The target is a cobalamin biosynthesis protein, or possibly one domain of it.

Target sequence: MTTWDLVGMQHHILLCNGSSCMKKGAEEVTLAVRDEIEKLGLDEQIHTTRTKCNGRCKDACVVTAYPTGNWYNVPDEAAARTVVQELMQDGPKAHRVYTMQEGAIIRTEETPAIKGIAKNK

Starting minibinder sequence: SKIKELLNIFKIILKQLPVFQSKIEKLKKEGIPKSDPRRKKYRRNIRYHREVVREMIKRGIMVKEAKKVLAILEKQLKEL

Computed backbone of the complex, before any changes:
Amino acid sequence: MTTWDLVGMQHHILLCNGSSCMKKGAEEVTLAVRDEIEKLGLDEQIHTTRTKCNGRCKDACVVTAYPTGNWYNVPDEAAARTVVQELMQDGPKAHRVYTMQEGAIIRTEETPAIKGIAKNK
Amino acid sequence: SKIKELLNIFKIILKQLPVFQSKIEKLKKEGIPKSDPRRKKYRRNIRYHREVVREMIKRGIMVKEAKKVLAILEKQLKEL
Repeated sequence: MTTWDLVGMQHHILLCNGSSCMKKGAEEVTLAVRDEIEKLGLDEQIHTTRTKCNGRCKDACVVTAYPTGNWYNVPDEAAARTVVQELMQDGPKAHRVYTMQEGAIIRTEETPAIKGIAKNK
Repeated sequence: SKIKELLNIFKIILKQLPVFQSKIEKLKKEGIPKSDPRRKKYRRNIRYHREVVREMIKRGIMVKEAKKVLAILEKQLKEL
């Protein structure tokens, strides 16, 4: 059990470890994200958290990043490392399906994704 | 592609140069010995950055800029 000092962290990556993502390799994706952060010397700038299901299981493995609000479809370790490498850059992002713009999630076109079930009744 | 990957990492290296310099200055000010795990970790990070920059030079990618960064990384390693 660890309590981290988070002052100065610039990014927070959430790694879906829900049942569906775990079946599709989320442990490997988690380890790859963390290894890439460590290798690049970004441990004091990027914090990561394992979460339960995020509600986009067709995008498994699901990875989200803040403060950008990006949502990614991360199928393997190479994709995981690319997400980290591009995280701090402007412009299009490999594997991204959504971003946050003006306080709302919007669809981005970098990666195919199903629309999903509407939330209205 | 490998070129896009190297360029992506190079942008990170550039942002990290002053970050590592600040870390080095803090360690020296506090008298932290070279055997300390933080110094060992920072050397590992900077050696990886050096490998990326060396690969860029080998491939002819942004060579003038990469050579300047290589010199800074070598100096940082000497101080760690």

All structures and outcomes described here come from computation, and none has been measured in an experiment.

The first mutant carries K4->R and I12->N and is predicted to bind less well than the baseline, meaning the best design so far, here the starting binder. In that design, binder K4 forms a salt bridge with target E86, and binder I12 rests against target L42 and Q85. The mutant cannot be placed reliably on the target, so its contacts are unknown. Arginine keeps the charge at position 4, which makes a polar asparagine facing a leucine the likelier cause, though the changes are not separated. Neither is kept.

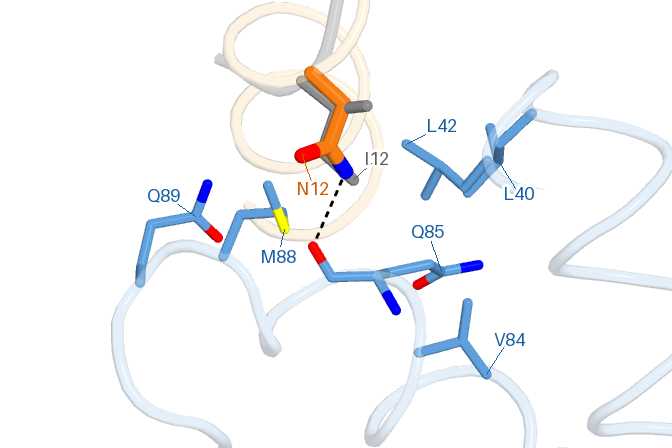
Binder change I12->N, with the old side chain in gray, the new one in orange, and target residues including L40, L42 and Q85 in blue. The close-ups each come from a single predicted structure, whose polar contacts are dashed; a bond that most other predictions lack is treated as absent in the text.

K4->W with K23->R, set against the baseline, gives equivalent predicted binding. Both positions lie on the binder's first helix. Tryptophan gives up the salt bridge to target E86 and finds no lasting partner. Arginine at 23 keeps the lysine's salt bridge to target E44 and adds a hydrogen bond to the backbone of target G41. A loss and a gain may cancel, or both may matter little. The baseline stays as it is.

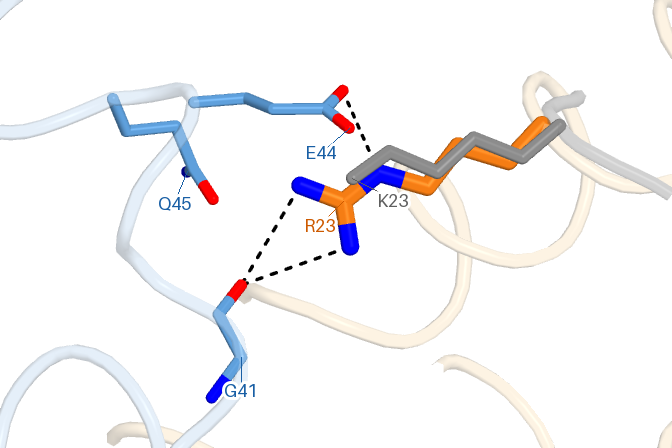
Binder change K23->R with target G41, E44 and Q45.

The changes V19->D and N45->A make no real difference to modelled complex formation. Binder position 19 only grazes target Q45, as either valine or aspartate. On the second helix, binder N45 hydrogen-bonds to the backbone of target E38 and lies against G41, whereas alanine just brushes the stretch from E38 to G41. Elsewhere, binder K41 gains contact with target E38 and binder R44 pairs with target D35, which may compensate. The mutant is set aside.

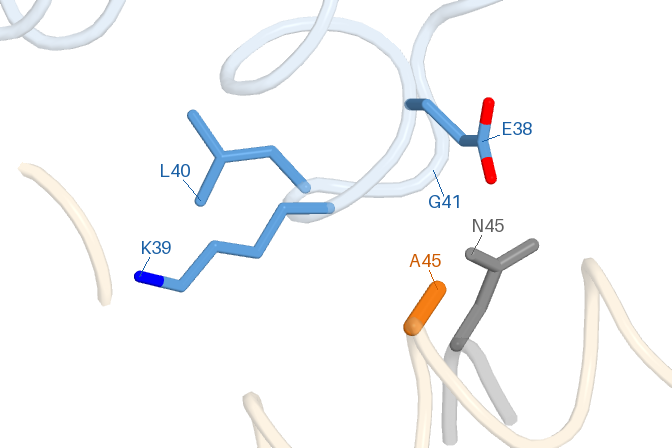
Binder change N45->A beside target E38, K39, L40 and G41.

For Q16->R with Y48->F, the computed outcome is negative for binding. In the baseline, binder Q16 hydrogen-bonds to target Q45 and the G41 backbone while touching L42, and binder Y48 lies on target K39 and L40. The mutant has no trustworthy bound structure. Arginine may be too long for the place glutamine fills along this loop, but the missing tyrosine hydroxyl could also matter. Both changes are dropped.

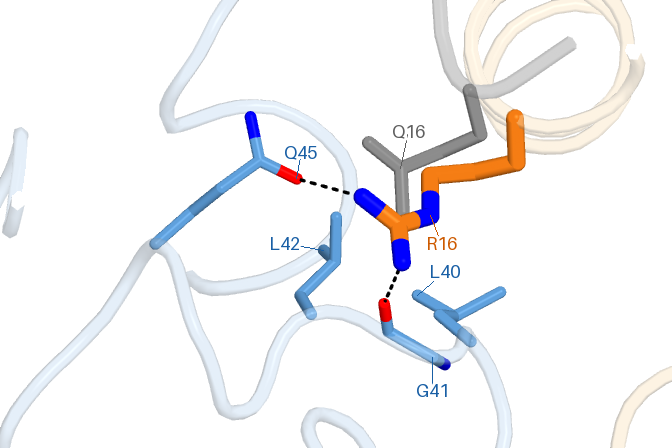
Binder change Q16->R near target L40, G41, L42 and Q45.

With V19->I and N45->D in place, the target is expected to be engaged less well than by the baseline. The model does not settle on a bound arrangement, so any explanation rests on the old contacts. Binder V19 hardly reaches target Q45, while binder N45 bonds to the backbone of target E38. Since alanine at 45 is tolerated in an earlier mutant, the trouble may be less the missing hydrogen bond donor than a negative charge beside backbone carbonyls and a glutamate. Isoleucine at 19 may contribute too, and neither change is retained.

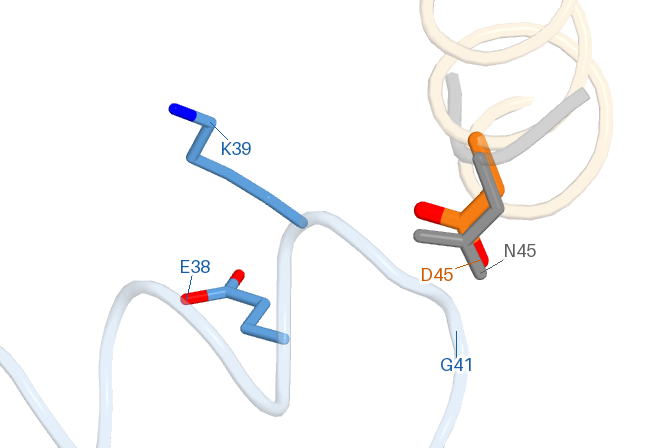
Binder change N45->D with target E38, K39 and G41.

The binder carrying K11->R and K23->R outperforms the baseline in predicted binding. Binder R11 leans on target Q89 as the lysine does, while binder N8 stops packing against that residue. Binder R23 again holds both target E44 and the G41 backbone, a double role suited to the several hydrogen bond donors of its guanidinium group. K23->R brings no net gain when paired with K4->W, and K11->R is never tested alone, so the credit belongs to the pair. This mutant becomes the baseline.

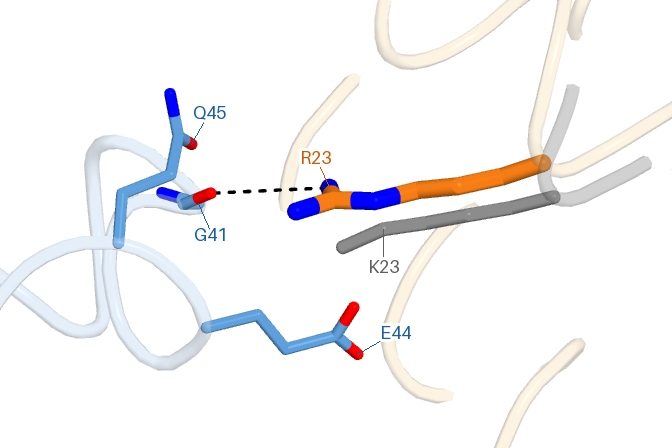
Binder change K23->R alongside target G41, E44 and Q45.

I12->V with K15->I, compared with the new baseline, is predicted to bind more strongly. At binder position 12, the smaller valine keeps the contact with target Q85 and lies against L40 instead of L42. At 15, isoleucine trades a hydrogen bond to the backbone of target M88 for packing against that residue. Binder N8 and F20 gain contacts with target Q85 and G41 respectively, and binder E5 loses its hydrogen bond to Q85. A better nonpolar fit along the first helix is a plausible reason, and both changes are carried forward.

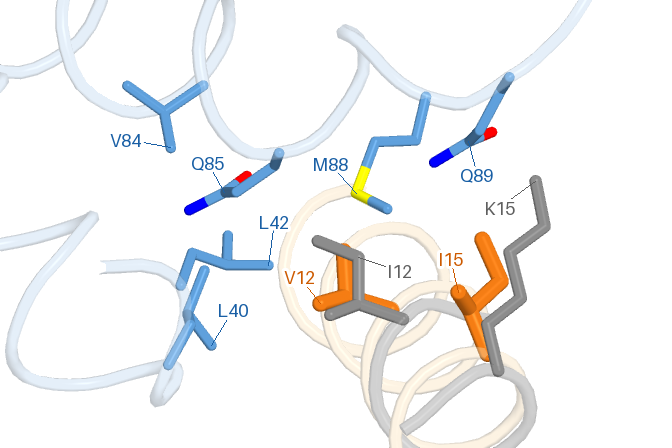
Binder changes I12->V and K15->I among target residues including L40, L42, Q85 and M88.

The consequence of R23->E and Y42->A for complex formation is a predicted loss. Binder R23 bonds to target E44, Q45 and the G41 backbone, and glutamate replaces all of this with a negative charge close to E44. Alanine at binder position 42 also removes the tyrosine's hydrogen bond to that same target residue. Repulsion and lost bonds probably both count, and new contacts from binder V12 to target L42 and binder K41 to the target E38 backbone do not make up for them. The baseline is unchanged.

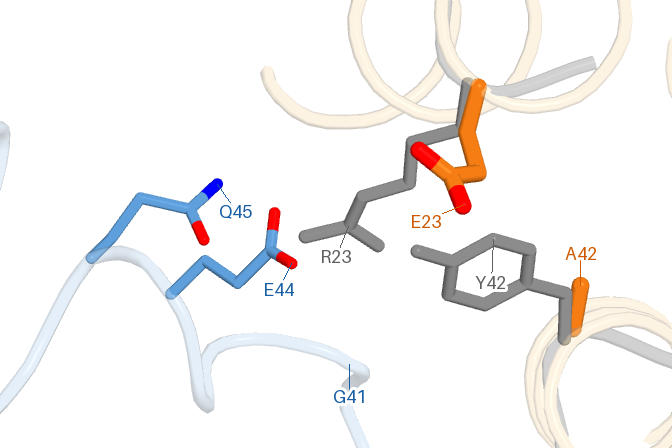
Binder changes R23->E and Y42->A with target G41, E44 and Q45.

Computed against the baseline, H49->Y on its own is positive for binding. Histidine at this position on the binder's second helix hydrogen-bonds to the backbone of target L40. Tyrosine preserves that bond and also packs against the leucine, while nearby binder N45 gains a hydrogen bond to the backbone of target K39. The larger ring seems to suit the end of this target helix, where a nonpolar side chain sits beside available backbone groups. Y49 joins the baseline.

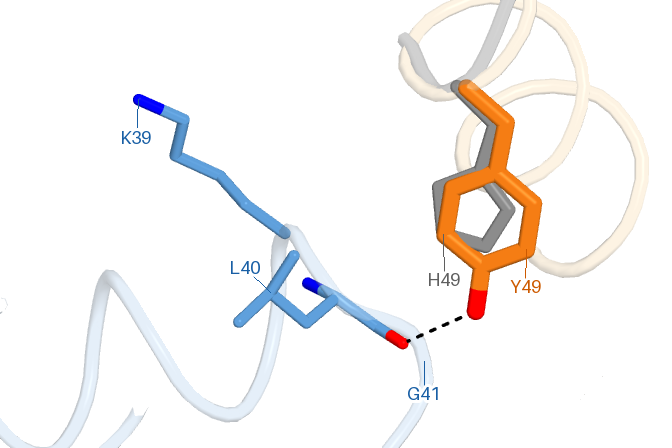
Binder change H49->Y next to target K39, L40 and G41.

With E5->Y and R11->E, the binder is predicted to engage the target less well than the baseline does. Binder position 5 only skims target Q85 in either form, position 11 still rests on target Q89, and binder N8 even gains a hydrogen bond to Q85. The contacts therefore do not explain the result. Reversing the charge at 11 may be unfavorable against a generally acidic site. Neither change is adopted.

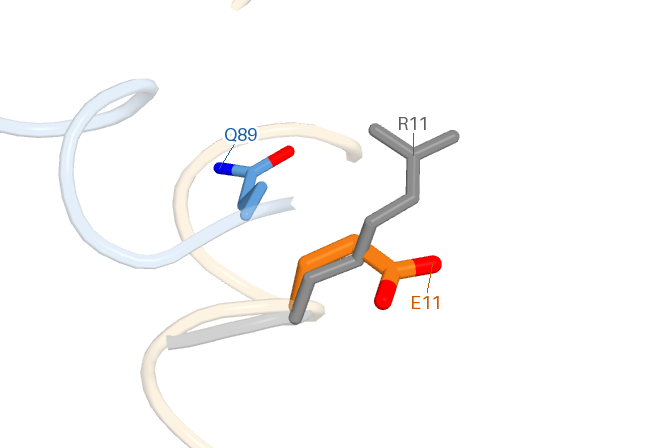
Binder change R11->E with target Q89.

The mutant carrying K2->R matches the baseline in modelled binding. Neither lysine nor arginine makes a persistent contact with the target from this position at the start of the binder's first helix. A swap that conserves charge away from the interface would be expected to do little, and the baseline keeps K2.

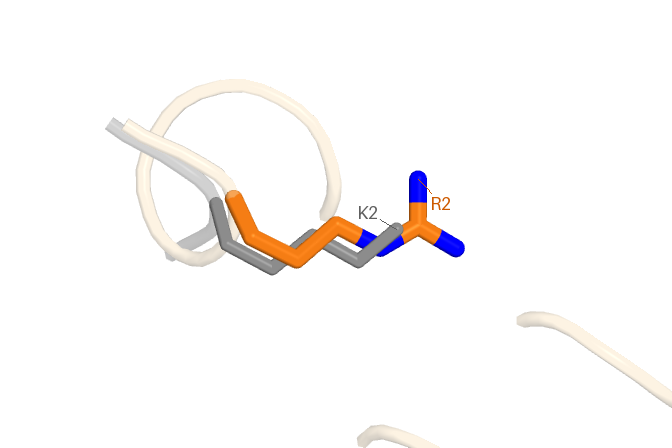
Binder change K2->R, with no target residue close enough to be drawn.

N45->L, measured up against the baseline in the model, is predicted to be weaker. Leucine still touches target G41 but cannot make the asparagine's hydrogen bonds to the backbone of target E38 and K39. The effect spreads: binder R23 loses its bond to target G41, binder V12 shifts from target L40 to L42, and binder K41 picks up a salt bridge with target E44. Alanine also lacks a hydrogen-bonding side chain yet is tolerated in an earlier background, so leucine's bulk against the target backbone may matter as much as the lost bonds. N45 stays.

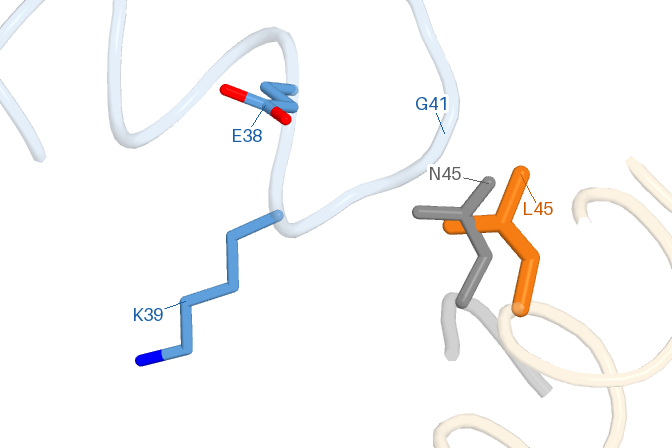
Binder change N45->L beside target E38, K39 and G41.

Together, K26->R and K29->R leave predicted complex formation about where it is. Neither lysine, both late in the binder's first helix, has a stable partner on the target. Arginine at 26 just reaches target E44, and arginine at 29 remains unengaged. These positions appear too peripheral for a conservative change to count, and the lysines are retained.

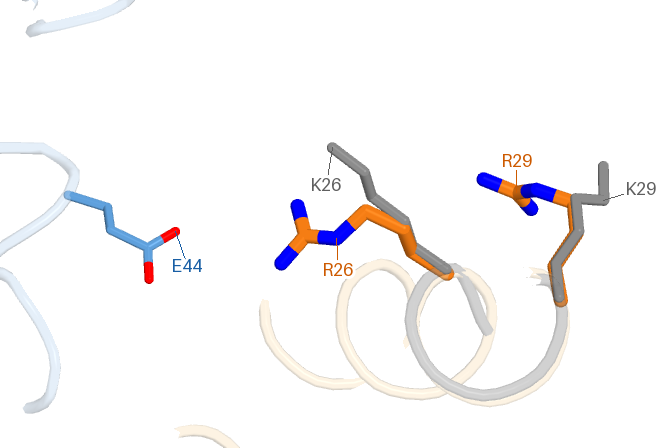
Binder changes K26->R and K29->R with target E44.

For N8->R with R23->H, the computed outcome is flat for binding. Binder N8 only packs against target Q85, whereas arginine lies along target T82, Q85 and E86, hydrogen-bonds to T82 and Q85, and bonds through its backbone to Q89. Binder E5 also regains its bond to target Q85. Histidine at 23, however, gives up the arginine's links to target G41, E44 and Q45, leaving a faint touch on E44. A gain at one end of the helix may offset a loss at the other. The baseline remains the same.

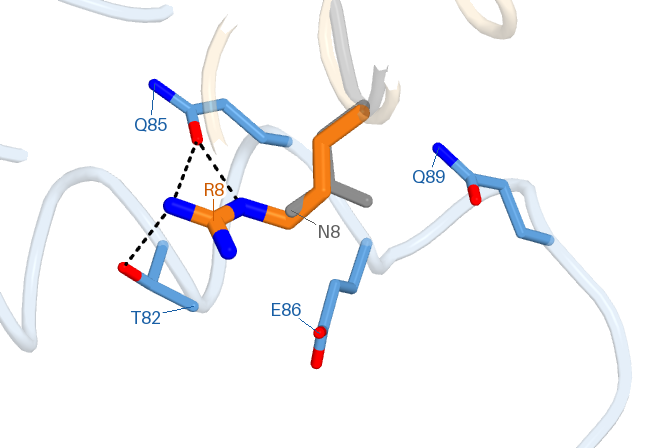
Binder change N8->R with target T82, Q85, E86 and Q89.

With K40->I and K68->E in place, the target is predicted to be engaged about as well as by the baseline. Position 40 is on the binder's second helix and position 68 on its third, and neither holds a contact with the target before or after. That probably explains why losing positive charge here has so little effect. Neither change is carried forward.

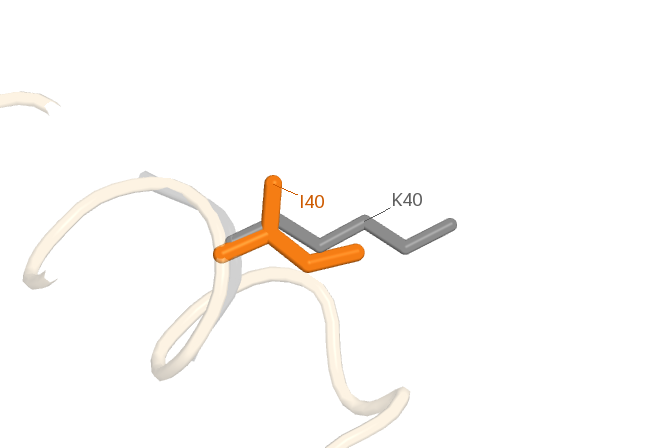
Binder change K40->I, with no target residue near enough to appear.

The binder carrying V12->F and R23->Q falls far short of the baseline in predicted binding. Binder V12 normally fits against target L40 and Q85, and binder R23 ties into target G41, E44 and Q45. No dependable model of the mutant complex emerges. Phenylalanine may be too large for the space at 12, and glutamine cannot form the salt bridge at 23, but their shares of the loss are unknown. Both are discarded.

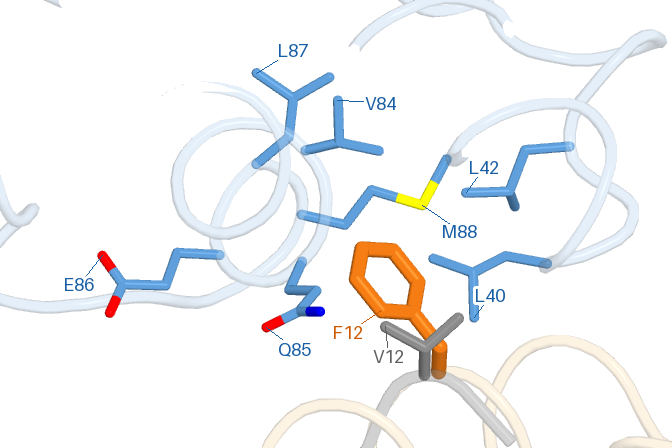
Binder change V12->F among target residues including L40, L42, Q85 and M88.

Y48->D with Y49->L, relative to the baseline, gives much weaker computed binding. Binder Y48 covers target K39 and L40, while aspartate scarcely reaches K39. Leucine at 49 keeps contact with target L40 but loses the hydrogen bond to its backbone. Binder Q16 and R23 also lose their bonds to target G41, and binder N45 its bond to target K39, although binder K41 gains a salt bridge with target E44. This suggests that the two rings together help seat the surrounding polar contacts. Both tyrosines stay.

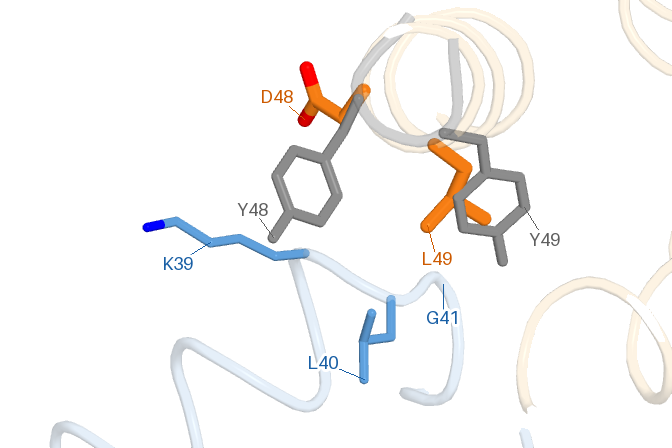
Binder changes Y48->D and Y49->L with target K39, L40 and G41.

The changes E5->P and V12->A bring a loss in predicted complex formation. Binder position 5 remains at the fringe of target Q85. Alanine at 12 gives up the valine's packing against target L40 and Q85, only brushing Q85 and Q89, and binder R23 loses its salt bridge to target E44. Alanine probably leaves the site underfilled, while proline may disturb the first helix, so either could be responsible. Neither is kept.

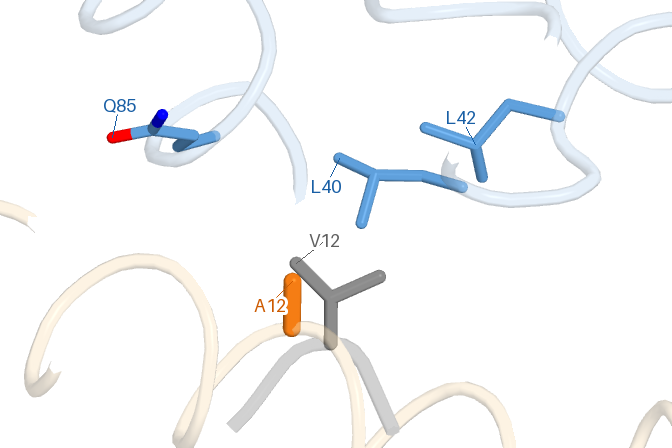
Binder change V12->A with target L40, L42 and Q85.

The best design overall is the baseline reached with H49->Y, which also carries K11->R, I12->V, K15->I and K23->R. It is predicted to bind far better than the starting binder, and its interface is modelled with confidence.

Final sequence: SKIKELLNIFRVILIQLPVFQSRIEKLKKEGIPKSDPRRKKYRRNIRYYREVVREMIKRGIMVKEAKKVLAILEKQLKEL

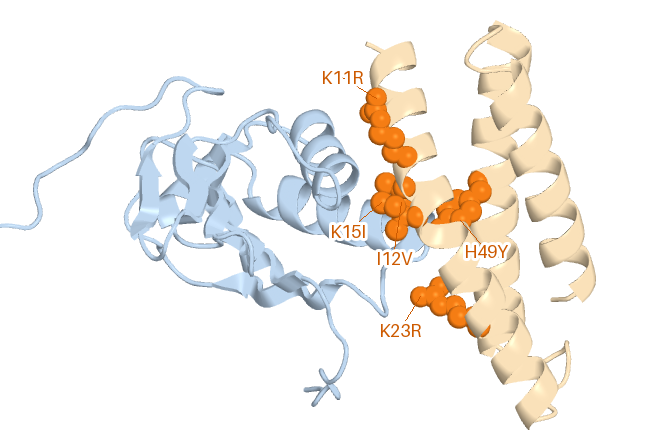
The whole final complex, with the target in pale blue, the binder in pale orange, and side chains that differ from the start as orange spheres.

Against this target, the predictions favor a binder that packs around target L40 and hydrogen-bonds to the backbone from E38 to G41. On the binder's second helix, that means tyrosines at 48 and 49 and a compact, neutral donor such as asparagine at 45, with Y49 and N45 each supported by a single-change comparison. Binder Q16 and R23 bond to the target's G41 backbone and Q45, while binder K41 meets target D43 and binder R23 and Y42 meet target E44. Along the first helix, the favored combination is valine at 12 against target L40 and Q85, isoleucine at 15 against target M88, and arginine at 11 against target Q89, with binder N8 and I9 also resting on Q85.

The predictions disfavor leucine at binder position 45. On the less direct evidence of paired changes, they also argue against polar, very small or aromatic side chains at 12, acidic ones at 11, 23 or 45, arginine at 16, proline at 5, and giving up both rings at 48 and 49. The changes tried at binder positions 2, 26, 29, 40 and 68, which have little or no contact with the target, leave predicted binding about the same.